# Mutating a minibinder against a lactoylglutathione lyase family enzyme

Target, a catechol 2,3-dioxygenase-like lactoylglutathione lyase family enzyme from Pseudomonadota: MIGYIMVGTNDLTRSLAFYDPILEAMGLEQCWRDDLSASWGKRNDETIPRFFTGYPFDGKAACVGNGGMTAFQLKNAATIDRLYDLAMQNGGSDEGKPGFRPQYGEGFYGAYVRDPDGNKIAFVCFDVRIAG

Starting minibinder, 75 residues: GEDREVDLEIPVPDDNDPDKKKEFDVTVWYDYSEKRGRLYVSMEVHDPGVTEKEENDIEKKALAFAREEIKKERQ

The site spans the target's C-terminal segment (C125 to G132), a loop and helix (K75 to D85), and a patch around P98, F100 and Y109. The binder's third strand pairs with the C-terminal segment through backbone hydrogen bonds. Residues named here belong to the target if numbered 75 or higher, and otherwise to the binder. All structures and binding outcomes come from computational prediction, and none is measured.

Trial 1. Where does the D31V/L39N/Y40N variant land relative to the starting design? Prediction: far below it. Originally, D31 rests on target A78, L39 pairs with A131 and G132, and Y40 lies against A77, F100, V128 and I130. The variant cannot be placed reliably. Polar asparagines probably suit this nonpolar surface poorly, though no mutation is tested alone.

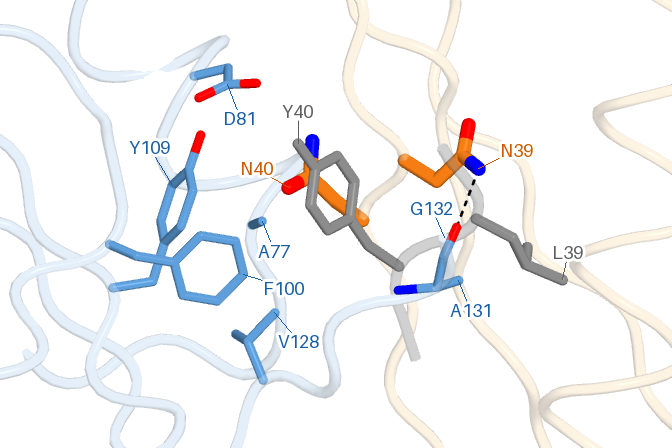
Y40N and L39N near target F100, V128 and A131, with old side chains gray, new ones orange and target residues blue. Each close-up shows one of several predicted models, with close polar atoms joined by dashes; the text follows the consensus of the predictions, so the two can differ.

Trial 2. In what direction, if any, would E5A/D31F move predicted binding? Prediction: downward. Alanine cannot keep the salt bridge from E5 to target K75, and phenylalanine may crowd A78. Without a dependable pose, both explanations are inferences.

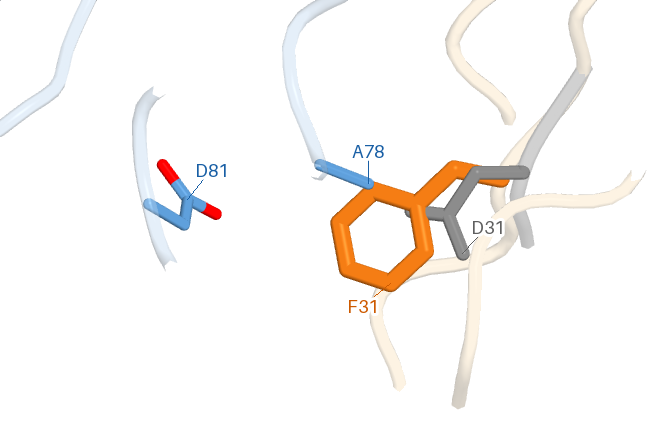
D31F beside target A78 and D81.

Trial 3. Should D3L/R38K/Y40L be carried forward? Prediction: yes; it seems to boost binding, and becomes the running best. In a binder loop, L3 trades a hydrogen bond to target N76 for packing and still touches A78. On the third strand, K38 keeps the I130 contact, while L40 gives up A77 but retains F100, V128 and I130. Binder E44 gains a salt bridge with K75. Leucine may fit these surfaces more comfortably, but the gain belongs to the combination.

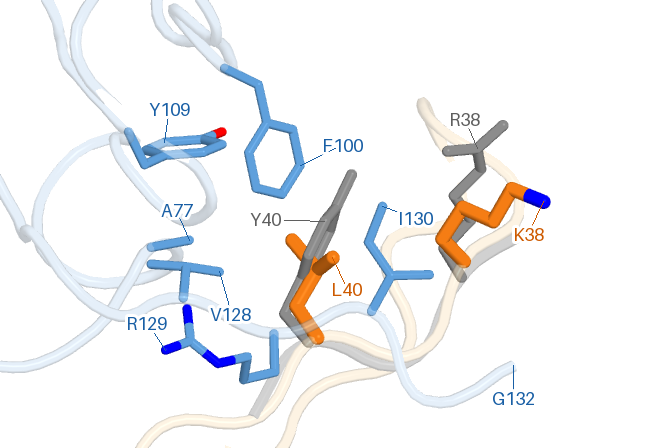
Y40L and R38K near target F100, V128 and I130.

Trial 4. How is L3Y/L63W expected to change binding? Prediction: it erodes binding severely. L3 lies against target N76 and A78, and L63, in the binder's helix, against A131. The aromatic replacements may be too bulky, though no reliable pose shows this.

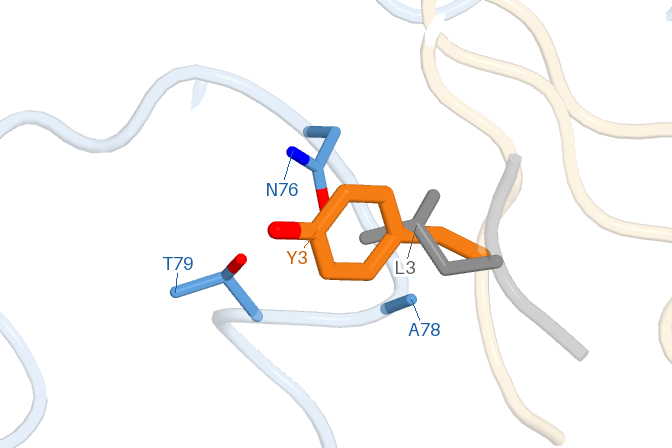
L3Y beside target N76, A78 and T79.

Trial 5. How should the P11S/K35R variant be ranked against the running best? Prediction: above it, so both mutations stay. Loop residue K35 has no lasting target contact, whereas R35 forms salt bridges with D81 and D85 and leans on P98. Neighbouring R36 gains contact with F100 but loses hydrogen bonds to Y109 and the P98 backbone. Position 11, on the first strand, makes no consistent contact either way, so arginine's broad charged group is the likelier cause.

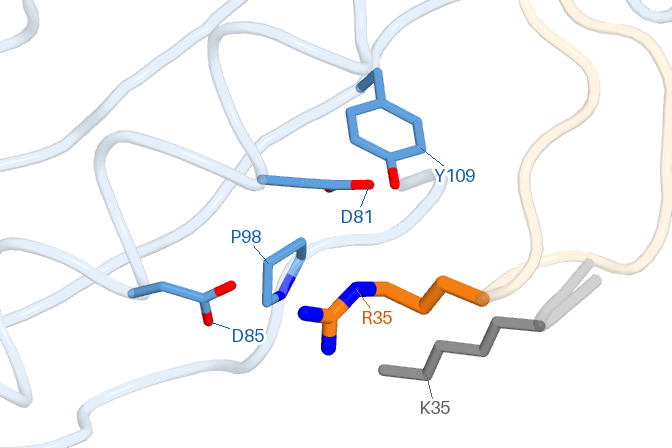
K35R with target D81, D85, P98 and Y109.

Trial 6. Where does the W29E/R35H variant land relative to the running best? Prediction: far below it. The mutations remove the second-strand ring covering target K75 and N76, and the arginine bridging D81 and D85. The new pose is uncertain, and either loss could matter.

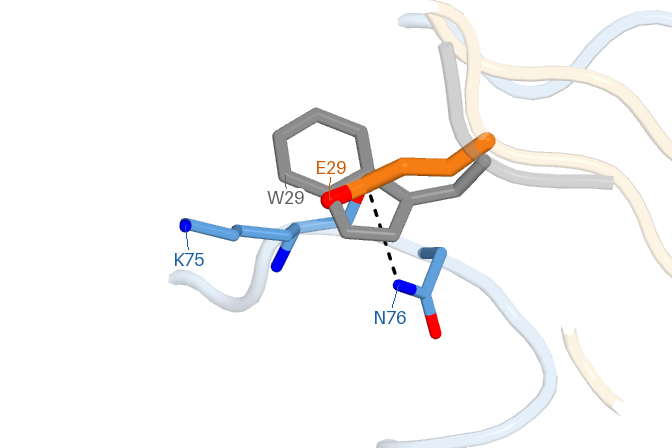
W29E beside target K75 and N76.

Trial 7. In what direction, if any, would L39Y/R67I move predicted binding? Prediction: sharply downward. L39 pairs with target A131 and G132, while helix residue R67 hydrogen-bonds to the A131 backbone. Isoleucine's side chain cannot make that bond, and tyrosine may disturb the strand pairing, but the variant has no trustworthy pose.

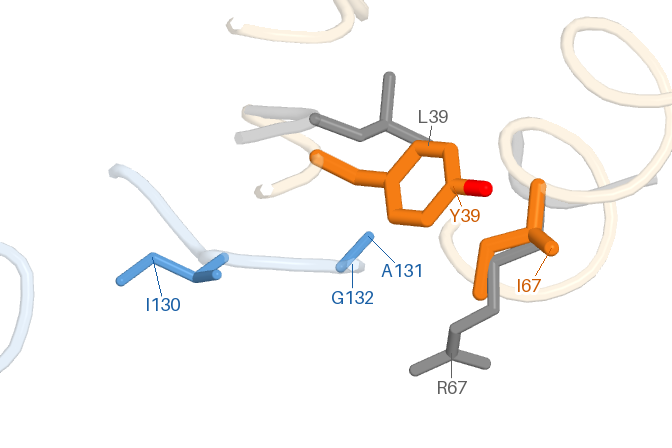
L39Y and R67I near target I130, A131 and G132, with the variant laid onto the earlier design's pose.

Trial 8. Should R35H/R67Y be carried forward? Prediction: no; it seems to undermine binding greatly. H35 loses target D81, D85 and P98, plausibly because histidine is short and mostly uncharged. Y67 touches G132 instead of bonding to A131, and binder L39 loses its hold on G132. R36 leaves F100 and regains its hydrogen bonds to P98 and Y109, apparently without compensating.

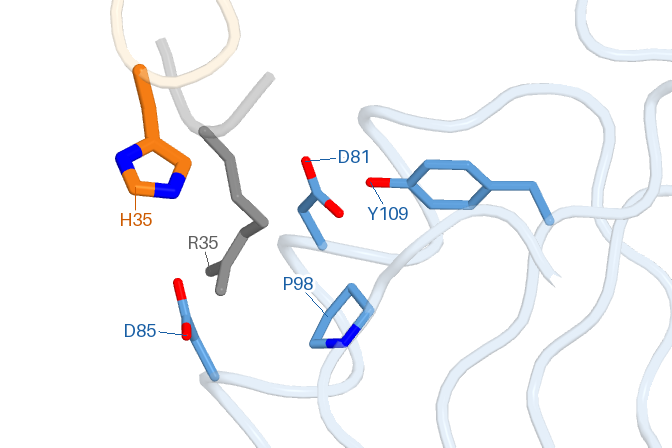
R35H with target D81, D85, P98 and Y109.

Trial 9. Briefly, how is K38A/L63Y/R67K expected to change binding? Prediction: it erodes binding. A38 only grazes target I130, where K38 sits firmly, and K67 touches A131 without arginine's hydrogen bond. These losses may outweigh the added contacts of Y63 with R129, V41 with A131 and S42 with D127.

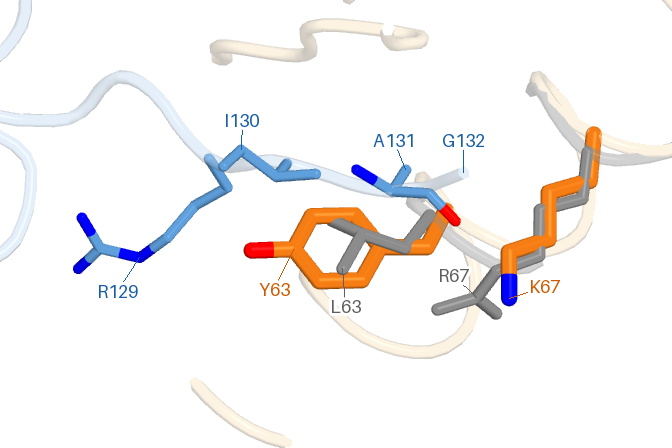
L63Y and R67K along target R129 to G132.

Trial 10. How should the D31H/R36Q variant be ranked against the running best? Prediction: far above it, and it becomes the running best. On the second strand, H31 reaches target A77 as well as A78. In the loop, Q36 gives up arginine's contact with F100, keeps Y109 and hydrogen-bonds to the P98 backbone. That bond may help, as may removing a negative charge near the target's acidic helix; the effects cannot be separated.

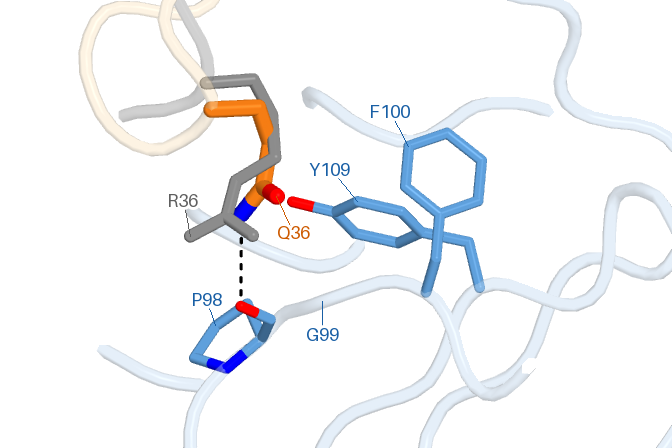
R36Q with target P98, G99, F100 and Y109.

Trial 11. Where does the R35K/K60E/L63E variant land relative to the running best? Prediction: below it. K35 keeps the salt bridge to target D85 but loses D81 and P98, a likely cost. In the binder's helix, E63 touches R129 as well as A131, and position 60 has no stable contact before or after.

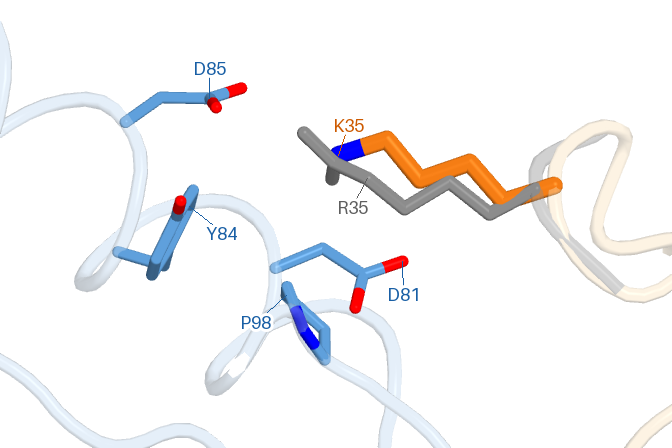
R35K with target D81, Y84, D85 and P98.

Trial 12. In what direction, if any, would R35K/L40Y move predicted binding? Prediction: steeply downward. K35 holds none of arginine's contacts. Y40 keeps target F100 and I130 and exchanges V128 for A77 and Y109, while Q36 loses P98 and Y109, and S42 loses N76. The larger ring may displace a binder loop that lysine anchors poorly.

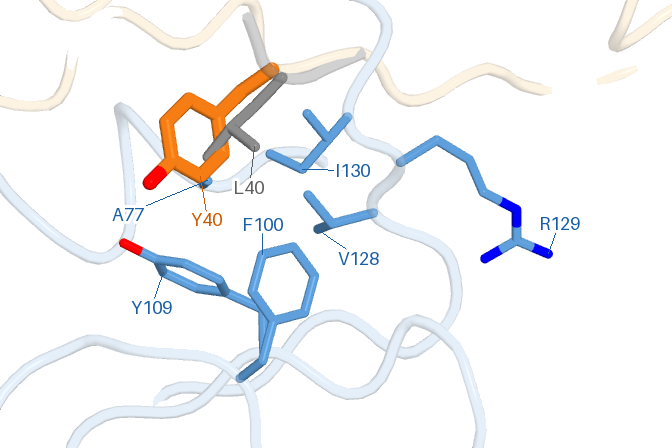
L40Y among target A77, F100, Y109, V128 and I130.

Trial 13. Should L3D/R35K/L40Y be carried forward? Prediction: no; restoring these starting residues seems to undermine binding badly. D3 keeps target A78 but loses N76, and H31 loses A77. K35 and Q36 again disengage. Y40 touches the same residues as L40, so the loop's lost contacts look like the common factor with trial 12.

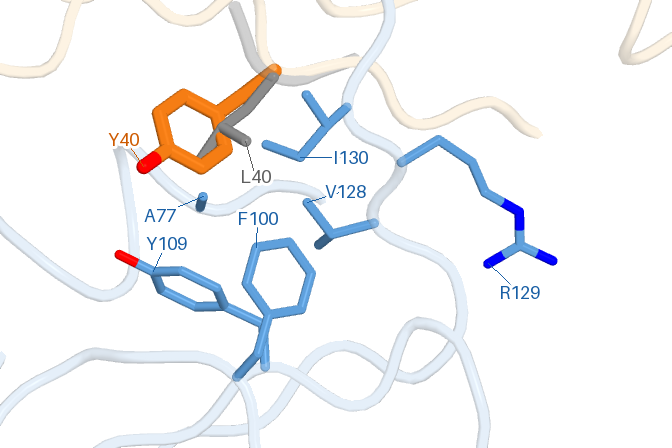
L40Y near target F100, V128 and I130.

Trial 14. In short, how is E59V/L63Q expected to change binding? Prediction: it leaves binding about as is, and the running best stands. In the binder's helix, V59 still touches target R129 but lacks the salt bridge, while Q63 keeps A131 and adds a hydrogen bond to the I130 backbone. These changes may cancel, or both may matter little.

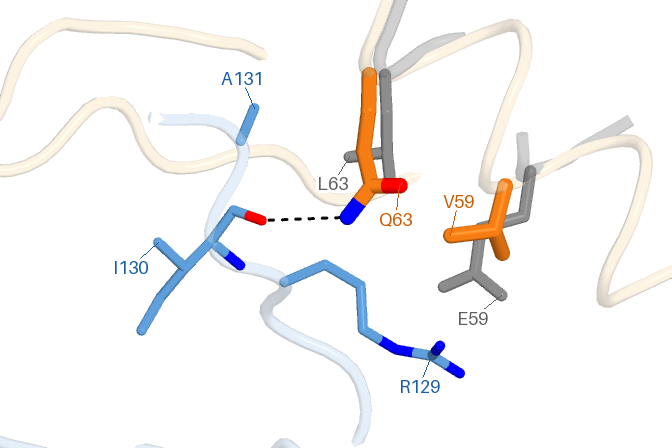
L63Q and E59V beside target R129, I130 and A131.

Trial 15. How should the Q36F/L39V/S42L variant be ranked against the running best? Prediction: far below it. Phenylalanine cannot reproduce glutamine's hydrogen bond to target P98. On the third strand, valine may cover A131 and G132 less well, and L42 may crowd N76, which serine touches. No reliable pose distinguishes these possibilities.

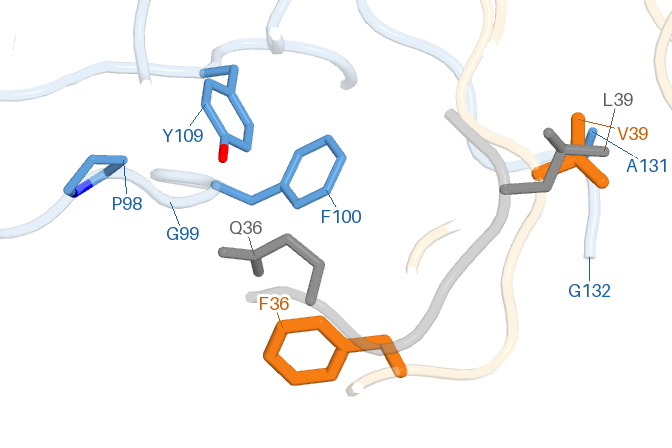
Q36F and L39V near target P98, Y109, A131 and G132, with the variant laid onto the earlier design's pose.

Trial 16. Where does the S33M/R35L variant land relative to the running best? Prediction: far below it. Second-strand S33 only brushes target D81, while R35 engages D81, D85 and P98; neither replacement holds a contact. Q36 also loses P98 and Y109, and S42 loses N76. The missing arginine is the likelier explanation.

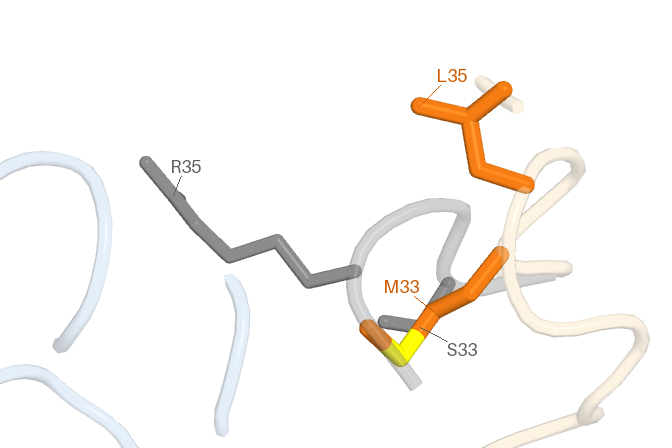
R35L and S33M, with the old binder laid onto the new pose and no target residue near enough to draw.

The overall best design carries D3L/P11S/D31H/K35R/R36Q/R38K/Y40L, from trials 3, 5 and 10. It is predicted to bind far better than the start, with a confidently modelled interface.

Final sequence: GELREVDLEISVPDDNDPDKKKEFDVTVWYHYSERQGKLLVSMEVHDPGVTEKEENDIEKKALAFAREEIKKERQ

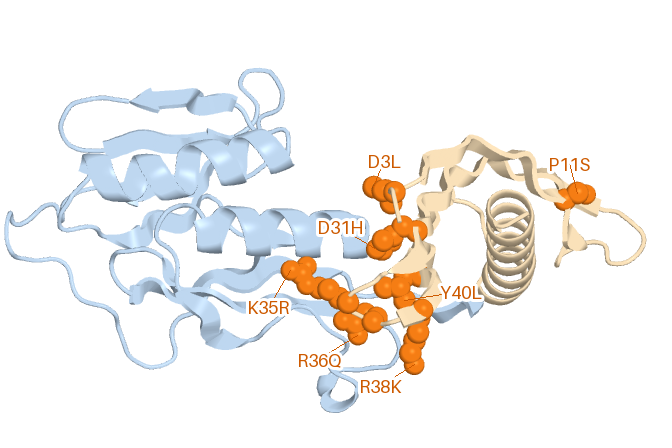
The whole final complex, with the target pale blue, the binder pale orange and side chains that differ from the start as orange spheres.

For this target, the predictions favor a binder strand whose L39 and V41 pair with the backbone of target R129, A131 and G132. Beside them, they favor a medium-sized nonpolar side chain at 40 against F100, V128 and I130, a long one at 38 over I130, and arginine at 67 to bond with A131. In the binder's loop, they favor R35 for the acidic D81 and D85, and a neutral hydrogen-bond donor, Q36, for P98. Binder L3, W29, H31 and E44 cover target K75 to A78, while positions 59 and 63 tolerate some change.

The predictions disfavor replacing R35, even with lysine, exchanging L39 or R67, putting asparagine at 40 or glutamate at 29, and introducing large aromatics at 3, 31, 36, 40 or 63. Every trial combines mutations, so each single-position preference remains an inference.